Scientist: The target is a helix-turn-helix transcriptional regulator from Bacteroidota: MKRPRIYNNPENCPVLHTAHILGSKWNPVILYCLMNGNVRFGKFTVLIPTISRKVLSEQLKELEHHGLIIRKVYREKPPRVEYSLSPKGLSIIPVIDAMCAWGRGDMENPASLSVYPKQEISDH

The starting binder is a nanobody: QVQLVETGGGLVQPGGSLRLSCTASGFTVSTKGMTWYRQAPGKQRELVAVILPTGDRTNYTDSVRGRFTISRDNTKNMVYLQMNSLKPEDTAVYYCNVAGGGSWGQGTQVTVSS

Where do they meet?

Colleague: On a mostly helical target surface, including hydrophobic M35, L90, I93 and P94 and polar Y32, N36, D97 and R104, beside strand residue L85 and loop residues G37 and N38. Numbering is sequential along each chain, not an antibody scheme. All structures and outcomes here are computed predictions, untested by experiment.

Scientist: With the starting nanobody as the reference, what does P53→Y + T54→M + A99→V do?

Colleague: In CDR2, P53 rests on target N36 and G37, and T54 hydrogen-bonds to N38's backbone; CDR3's A99 meets target M35. This mutant is expected to be a far weaker binder. It has no reliable placement, perhaps because the larger side chains crowd the site.

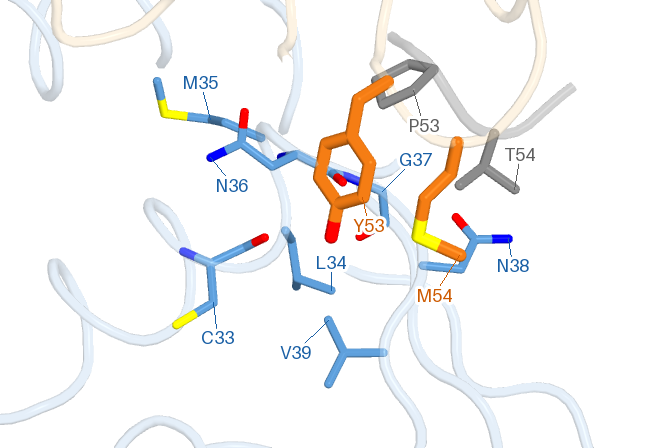
P53→Y and T54→M overlaid on the reference pose near target N36 to N38, with old side chains gray, new ones orange and target residues blue. Only one of the repeated predictions is pictured each time, with dashes for its possible hydrogen bonds; a bond that most other predictions lack is treated as absent in the text.

Scientist: And T31→H + G101→E + G102→W?

Colleague: T31 in CDR1 grazes target N36, and both CDR3 glycines graze target R104. A weaker binder is expected. Its position is uncertain, and those faint original contacts don't explain the loss.

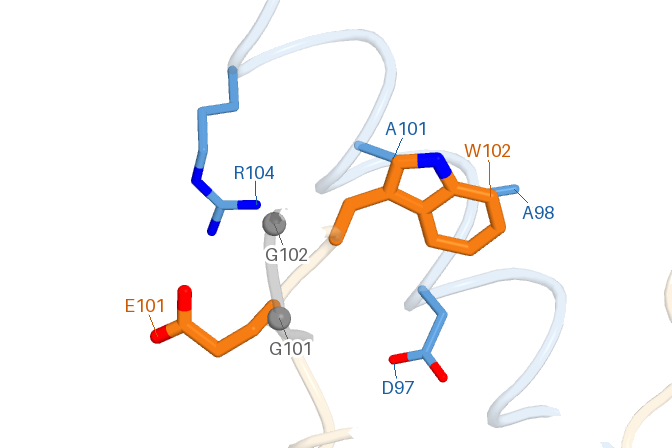
G101→E and G102→W on the reference pose, near target D97 and R104.

Scientist: What about T31→S + G33→L + P53→G?

Colleague: All three touch target N36, G33 through a backbone hydrogen bond. The prediction is a much weaker binder, with no dependable pose. Leucine might obstruct that close approach, while glycine could loosen CDR2.

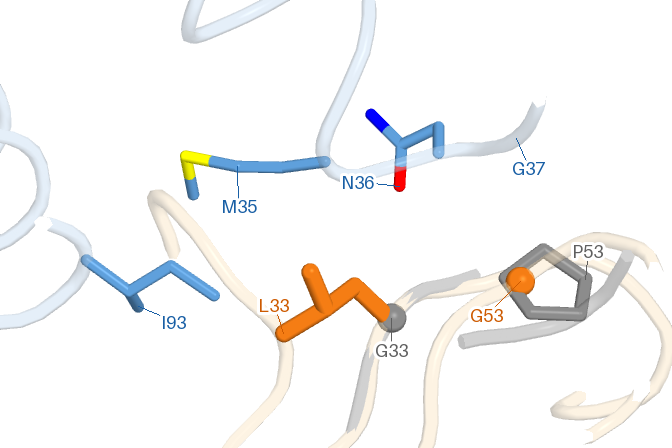
G33→L and P53→G on the reference pose, beside target M35 to G37.

Scientist: Within CDR3, A99→L + G100→A + G102→D?

Colleague: A99 contacts target M35, G100's backbone bonds to target D97 and R104, and G102 brushes that arginine. This is expected to be a far weaker binder. No clear arrangement emerges; possibly the loop needs small residues to lie close.

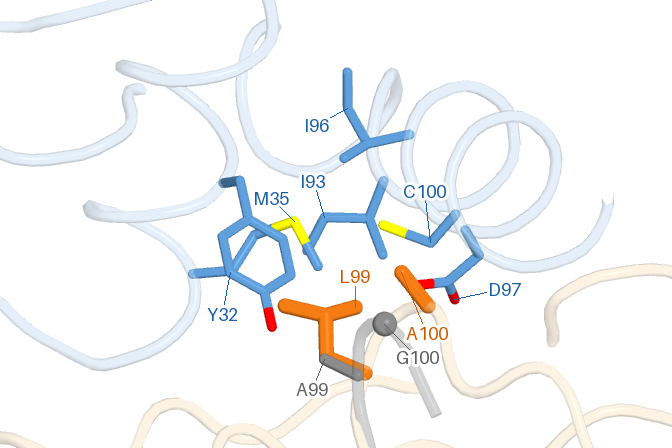
A99→L and G100→A on the reference pose, near target M35 and D97.

Scientist: How does V50→W + L52→I + P53→N fare?

Colleague: In CDR2, V50 touches target I93; L52, target M35, L85 and L90; and P53, target N36 and G37. The mutant is expected to be a stronger binder and becomes the reference. W50 covers target M35, L85 and I93 and hydrogen-bonds to M35's backbone. I52 now meets target G37, while N53 bonds to target N36's backbone through both backbone and side chain. Framework Y37 and L47 gain packing, though T54 loses some. Tryptophan's broad ring and NH donor plausibly suit a hydrophobic patch edged by exposed backbone, but no substitution can be credited alone.

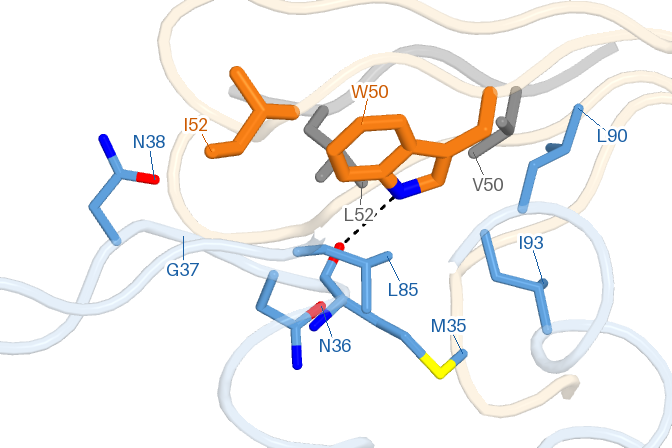
V50→W and L52→I with target M35, G37, L85 and I93.

Scientist: From there, G33→N + I52→R + N59→V?

Colleague: G33 bonds to target N36, I52 meets target G37, and N59 lies against target L90. A far weaker binder is predicted, without a settled pose. Extra bulk at 33 or 52 may crowd the target's loop.

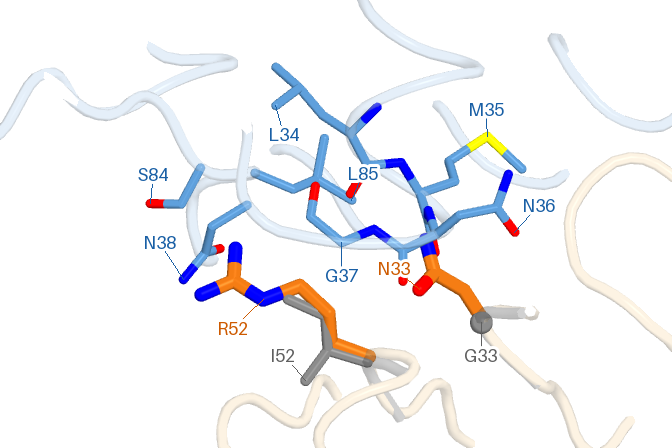
G33→N and I52→R on the reference pose, near target N36 and G37.

Scientist: What happens with G33→S + W50→F + N53→R?

Colleague: G33 and N53 hold target N36, and W50 covers the hydrophobic patch. The mutant is expected to be a much weaker binder. Its contacts are uncertain, but phenylalanine lacks tryptophan's hydrogen-bond donor, which could matter.

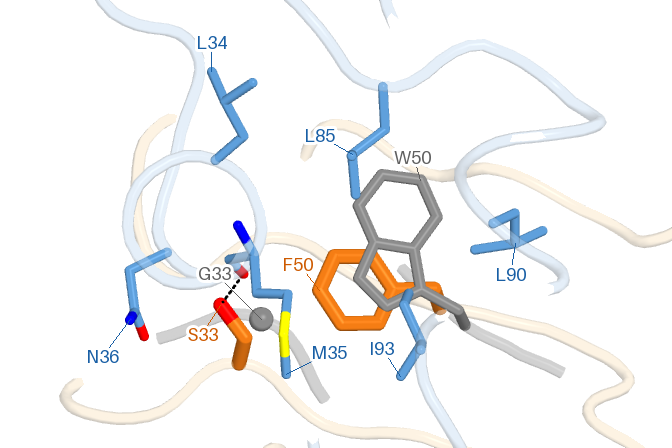
G33→S and W50→F with target M35, N36 and I93.

Scientist: And G33→S + W50→V + N53→A?

Colleague: The same contacts with target N36 and the patch are involved. Again, the expectation is a far weaker binder that cannot be placed reliably. Valine is compatible with the starting pose, so the accompanying substitutions or its changed neighbours may be responsible.

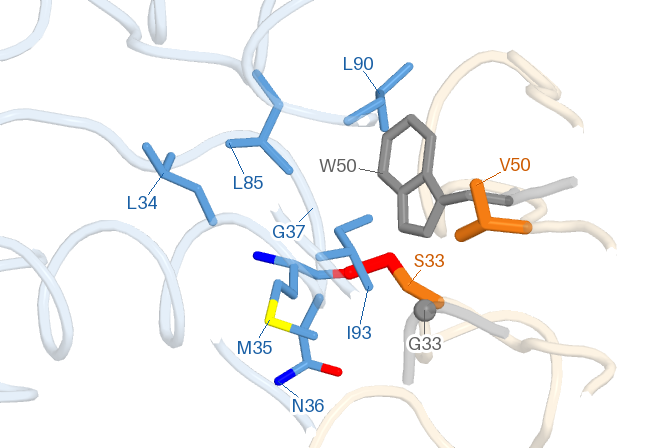
G33→S and W50→V with target M35, N36 and L85.

Scientist: What of K32→N + T35→V + W50→M?

Colleague: K32 skims target Y32 and N36, T35 skims target I93, and W50 bonds to target M35. Predicted binding is much weaker, with no convincing pose. Flexible methionine probably replaces the ring poorly, although its effect isn't isolated.

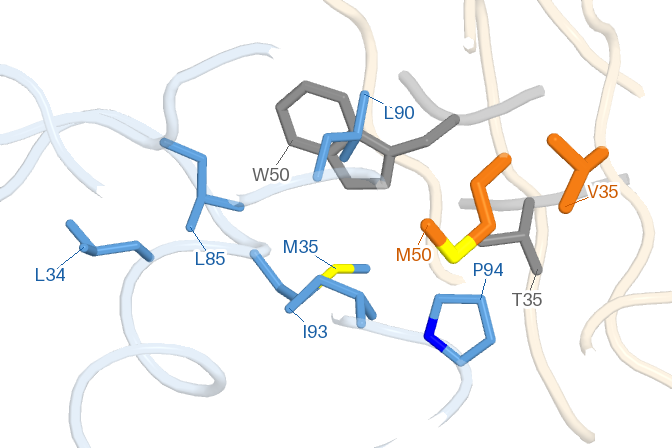
T35→V and W50→M with target M35, L90 and I93.

Scientist: How about G33→Y + T35→L + G100→W?

Colleague: The glycine backbones bond to target N36 and D97 respectively; T35 lightly touches target I93. This mutant is expected to be a far weaker binder. Its placement is unresolved, and aromatic rings may not fit where the backbone approaches so closely.

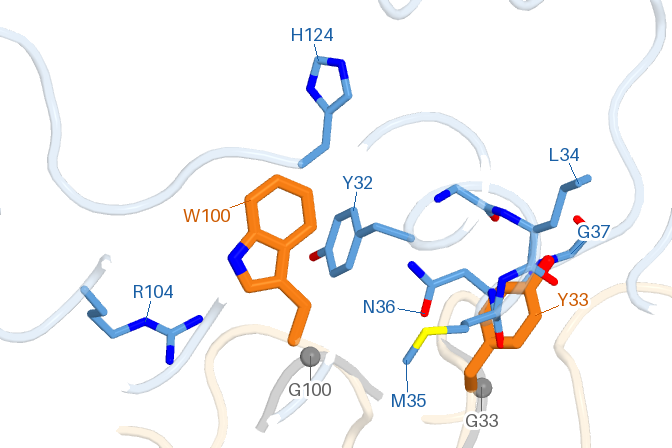
G33→Y and G100→W on the reference pose, near target Y32, N36 and R104.

Scientist: And T31→K + I52→Y + R57→Y?

Colleague: T31 grazes target N36, I52 meets target G37, and CDR2's R57 bonds to target L85's backbone. A much weaker binder is expected, with no trustworthy arrangement. The tyrosines might crowd the loop or miss that backbone bond.

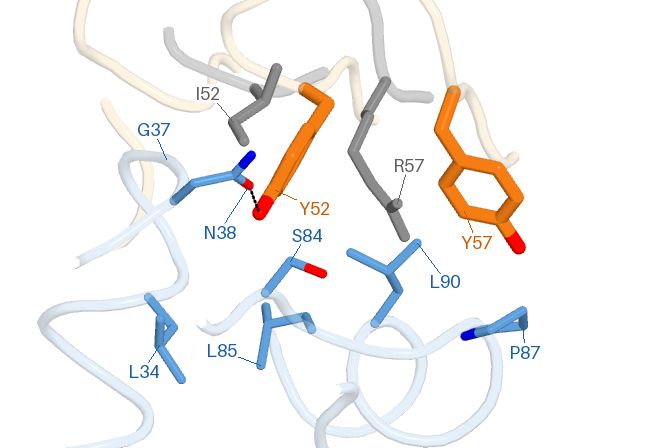
I52→Y and R57→Y with target G37, N38 and L85.

Scientist: What does K32→R + N59→D + G102→A do?

Colleague: K32 only skims target Y32 and N36, N59 rests on target L90, and G102 brushes target R104. It is expected to be a stronger binder, so all three substitutions enter the reference. R32 hydrogen-bonds to target Y32 and N36, while D59 and A102 keep their predecessors' contacts. Arginine's branched, donor-rich tip is a plausible explanation, though the other two may contribute.

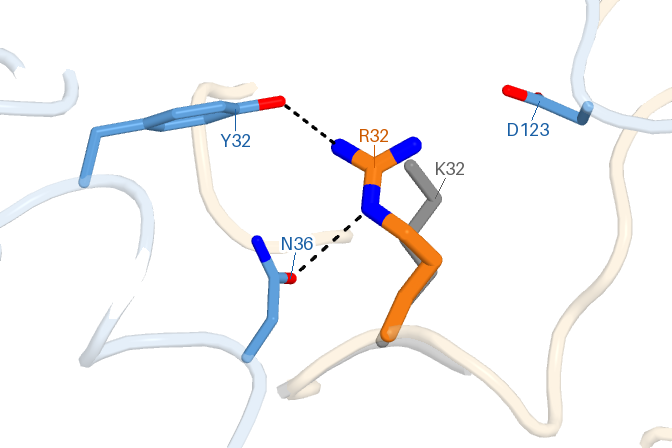
K32→R with target Y32 and N36.

Scientist: Then W50→Y + N53→I + G100→S?

Colleague: W50 bonds to target M35, N53 to target N36, and G100 to target D97 and R104. The prediction is a far weaker binder lacking a clear pose. Isoleucine cannot make asparagine's side-chain bond, and tyrosine may put its donor in an unsuitable place.

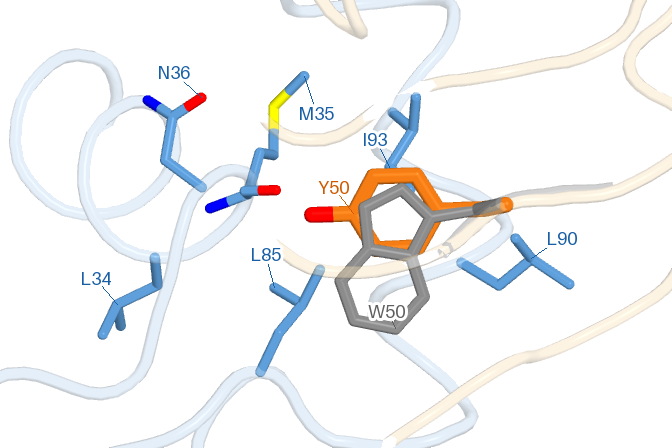
W50→Y on the reference pose, near target M35, L90 and I93.

Scientist: What about D59→L + A99→K + G100→F?

Colleague: D59 touches target L90, A99 touches target M35, and G100 bonds to target D97 and R104. This is expected to be a much weaker binder. In a shifted pose, K99 forms a salt bridge with target D97, F100 meets target Y32 and C33, and L59 meets target P87 and L90. However, R32 loses its hydrogen bonds and W50 leaves target I93. The new contacts apparently fail to repay those losses.

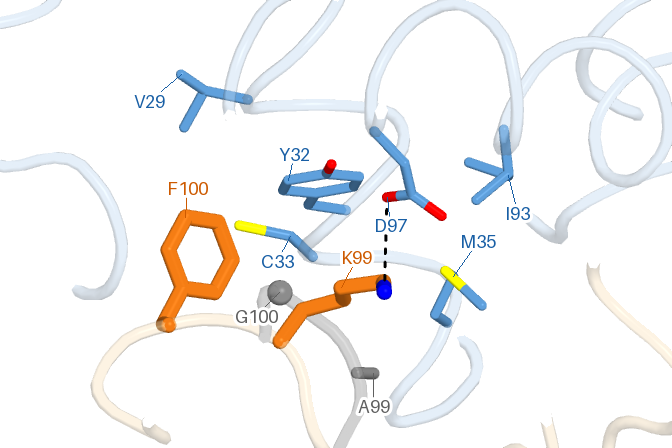
A99→K and G100→F near target Y32, C33 and D97, with the old binder overlaid on the new pose.

Scientist: And F27→H + I52→L + R57→Y?

Colleague: F27 in CDR1 has no persistent target contact; I52 meets target G37, and R57 bonds to target L85. A far weaker binder is expected, its position uncertain. Both mutants carrying Y57 fare badly, which makes tyrosine a suspect without isolating it.

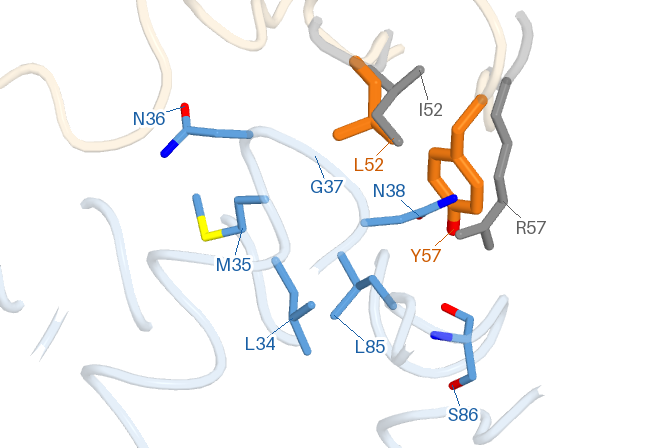
I52→L and R57→Y on the reference pose, near target G37 and L85.

Scientist: How does G26→D + I52→T + D59→G fare?

Colleague: G26 makes no lasting contact, I52 touches target G37, and D59 touches target L90. The mutant is expected to be a weaker binder. T52 keeps its contact, but G59 scarcely reaches L90, and binder G101 loses a backbone bond to target R104. These losses may outweigh added packing by W50 and R57.

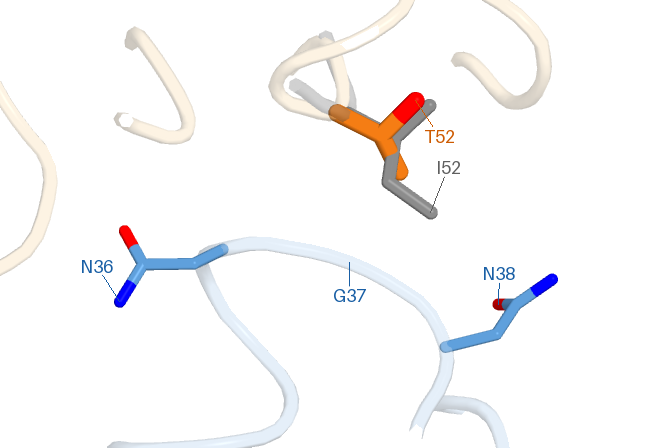
I52→T with target N36, G37 and N38.

Scientist: What happens with G26→S + R57→K + D59→W?

Colleague: G26 has no regular partner, R57 bonds to target L85's backbone, and D59 rests on target L90. A stronger binder is expected, making this the reference. K57 keeps the backbone bond and adds packing against L90, while W59 covers target I93 and P94. The pose shifts: A99's backbone gains a bond to target Y32, while G100 and G101 lose theirs to target D97 and R104 respectively. Wider hydrophobic coverage may explain the net gain.

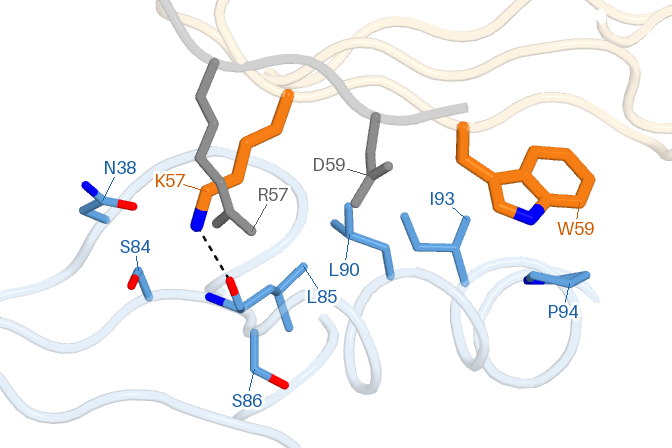
R57→K and D59→W with target L85, L90, I93 and P94.

Scientist: And W50→I + A99→N + A102→Q?

Colleague: W50 spans the hydrophobic patch, A99 contacts target Y32 and M35, and A102 leans on target R104. This mutant is expected to be a far weaker binder, with no reliable pose. Losing the ring and placing a polar group beside M35 could both hurt.

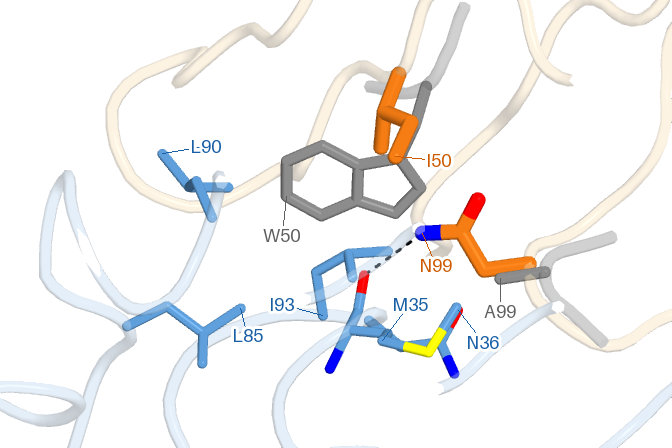
W50→I and A99→N with target M35, L85 and I93.

Scientist: Which design comes out best?

Colleague: The one carrying G26→S + K32→R + V50→W + L52→I + P53→N + R57→K + N59→W + G102→A, expected to be a far stronger binder than the start: QVQLVETGGGLVQPGGSLRLSCTASSFTVSTRGMTWYRQAPGKQRELVAWIINTGDKTWYTDSVRGRFTISRDNTKNMVYLQMNSLKPEDTAVYYCNVAGGASWGQGTQVTVSS

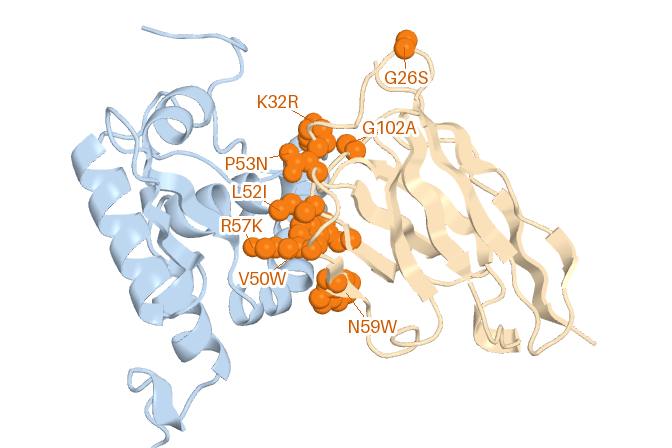
The final complex, target pale blue and binder pale orange, with side chains that differ from the start as orange spheres.

Scientist: So what does this target want from a binder?

Colleague: The predictions favor broad hydrophobic coverage bordered by hydrogen bonds. Binder W50 and W59 together cover target M35, L85, L90, I93 and P94. Around them, R32, G33 and N53 bond to target N36, a long donor such as lysine or arginine at 57 reaches target L85's backbone, and framework Y37 and L47 meet target D97.

They also favor keeping binder positions 33 and 100 as glycine, 99 as alanine and 52 aliphatic. They disfavor replacing W50, putting tyrosine at 57, or adding bulk where the backbone makes the contact, even when that brings a salt bridge. Because the substitutions come in groups, each single-position preference remains an inference.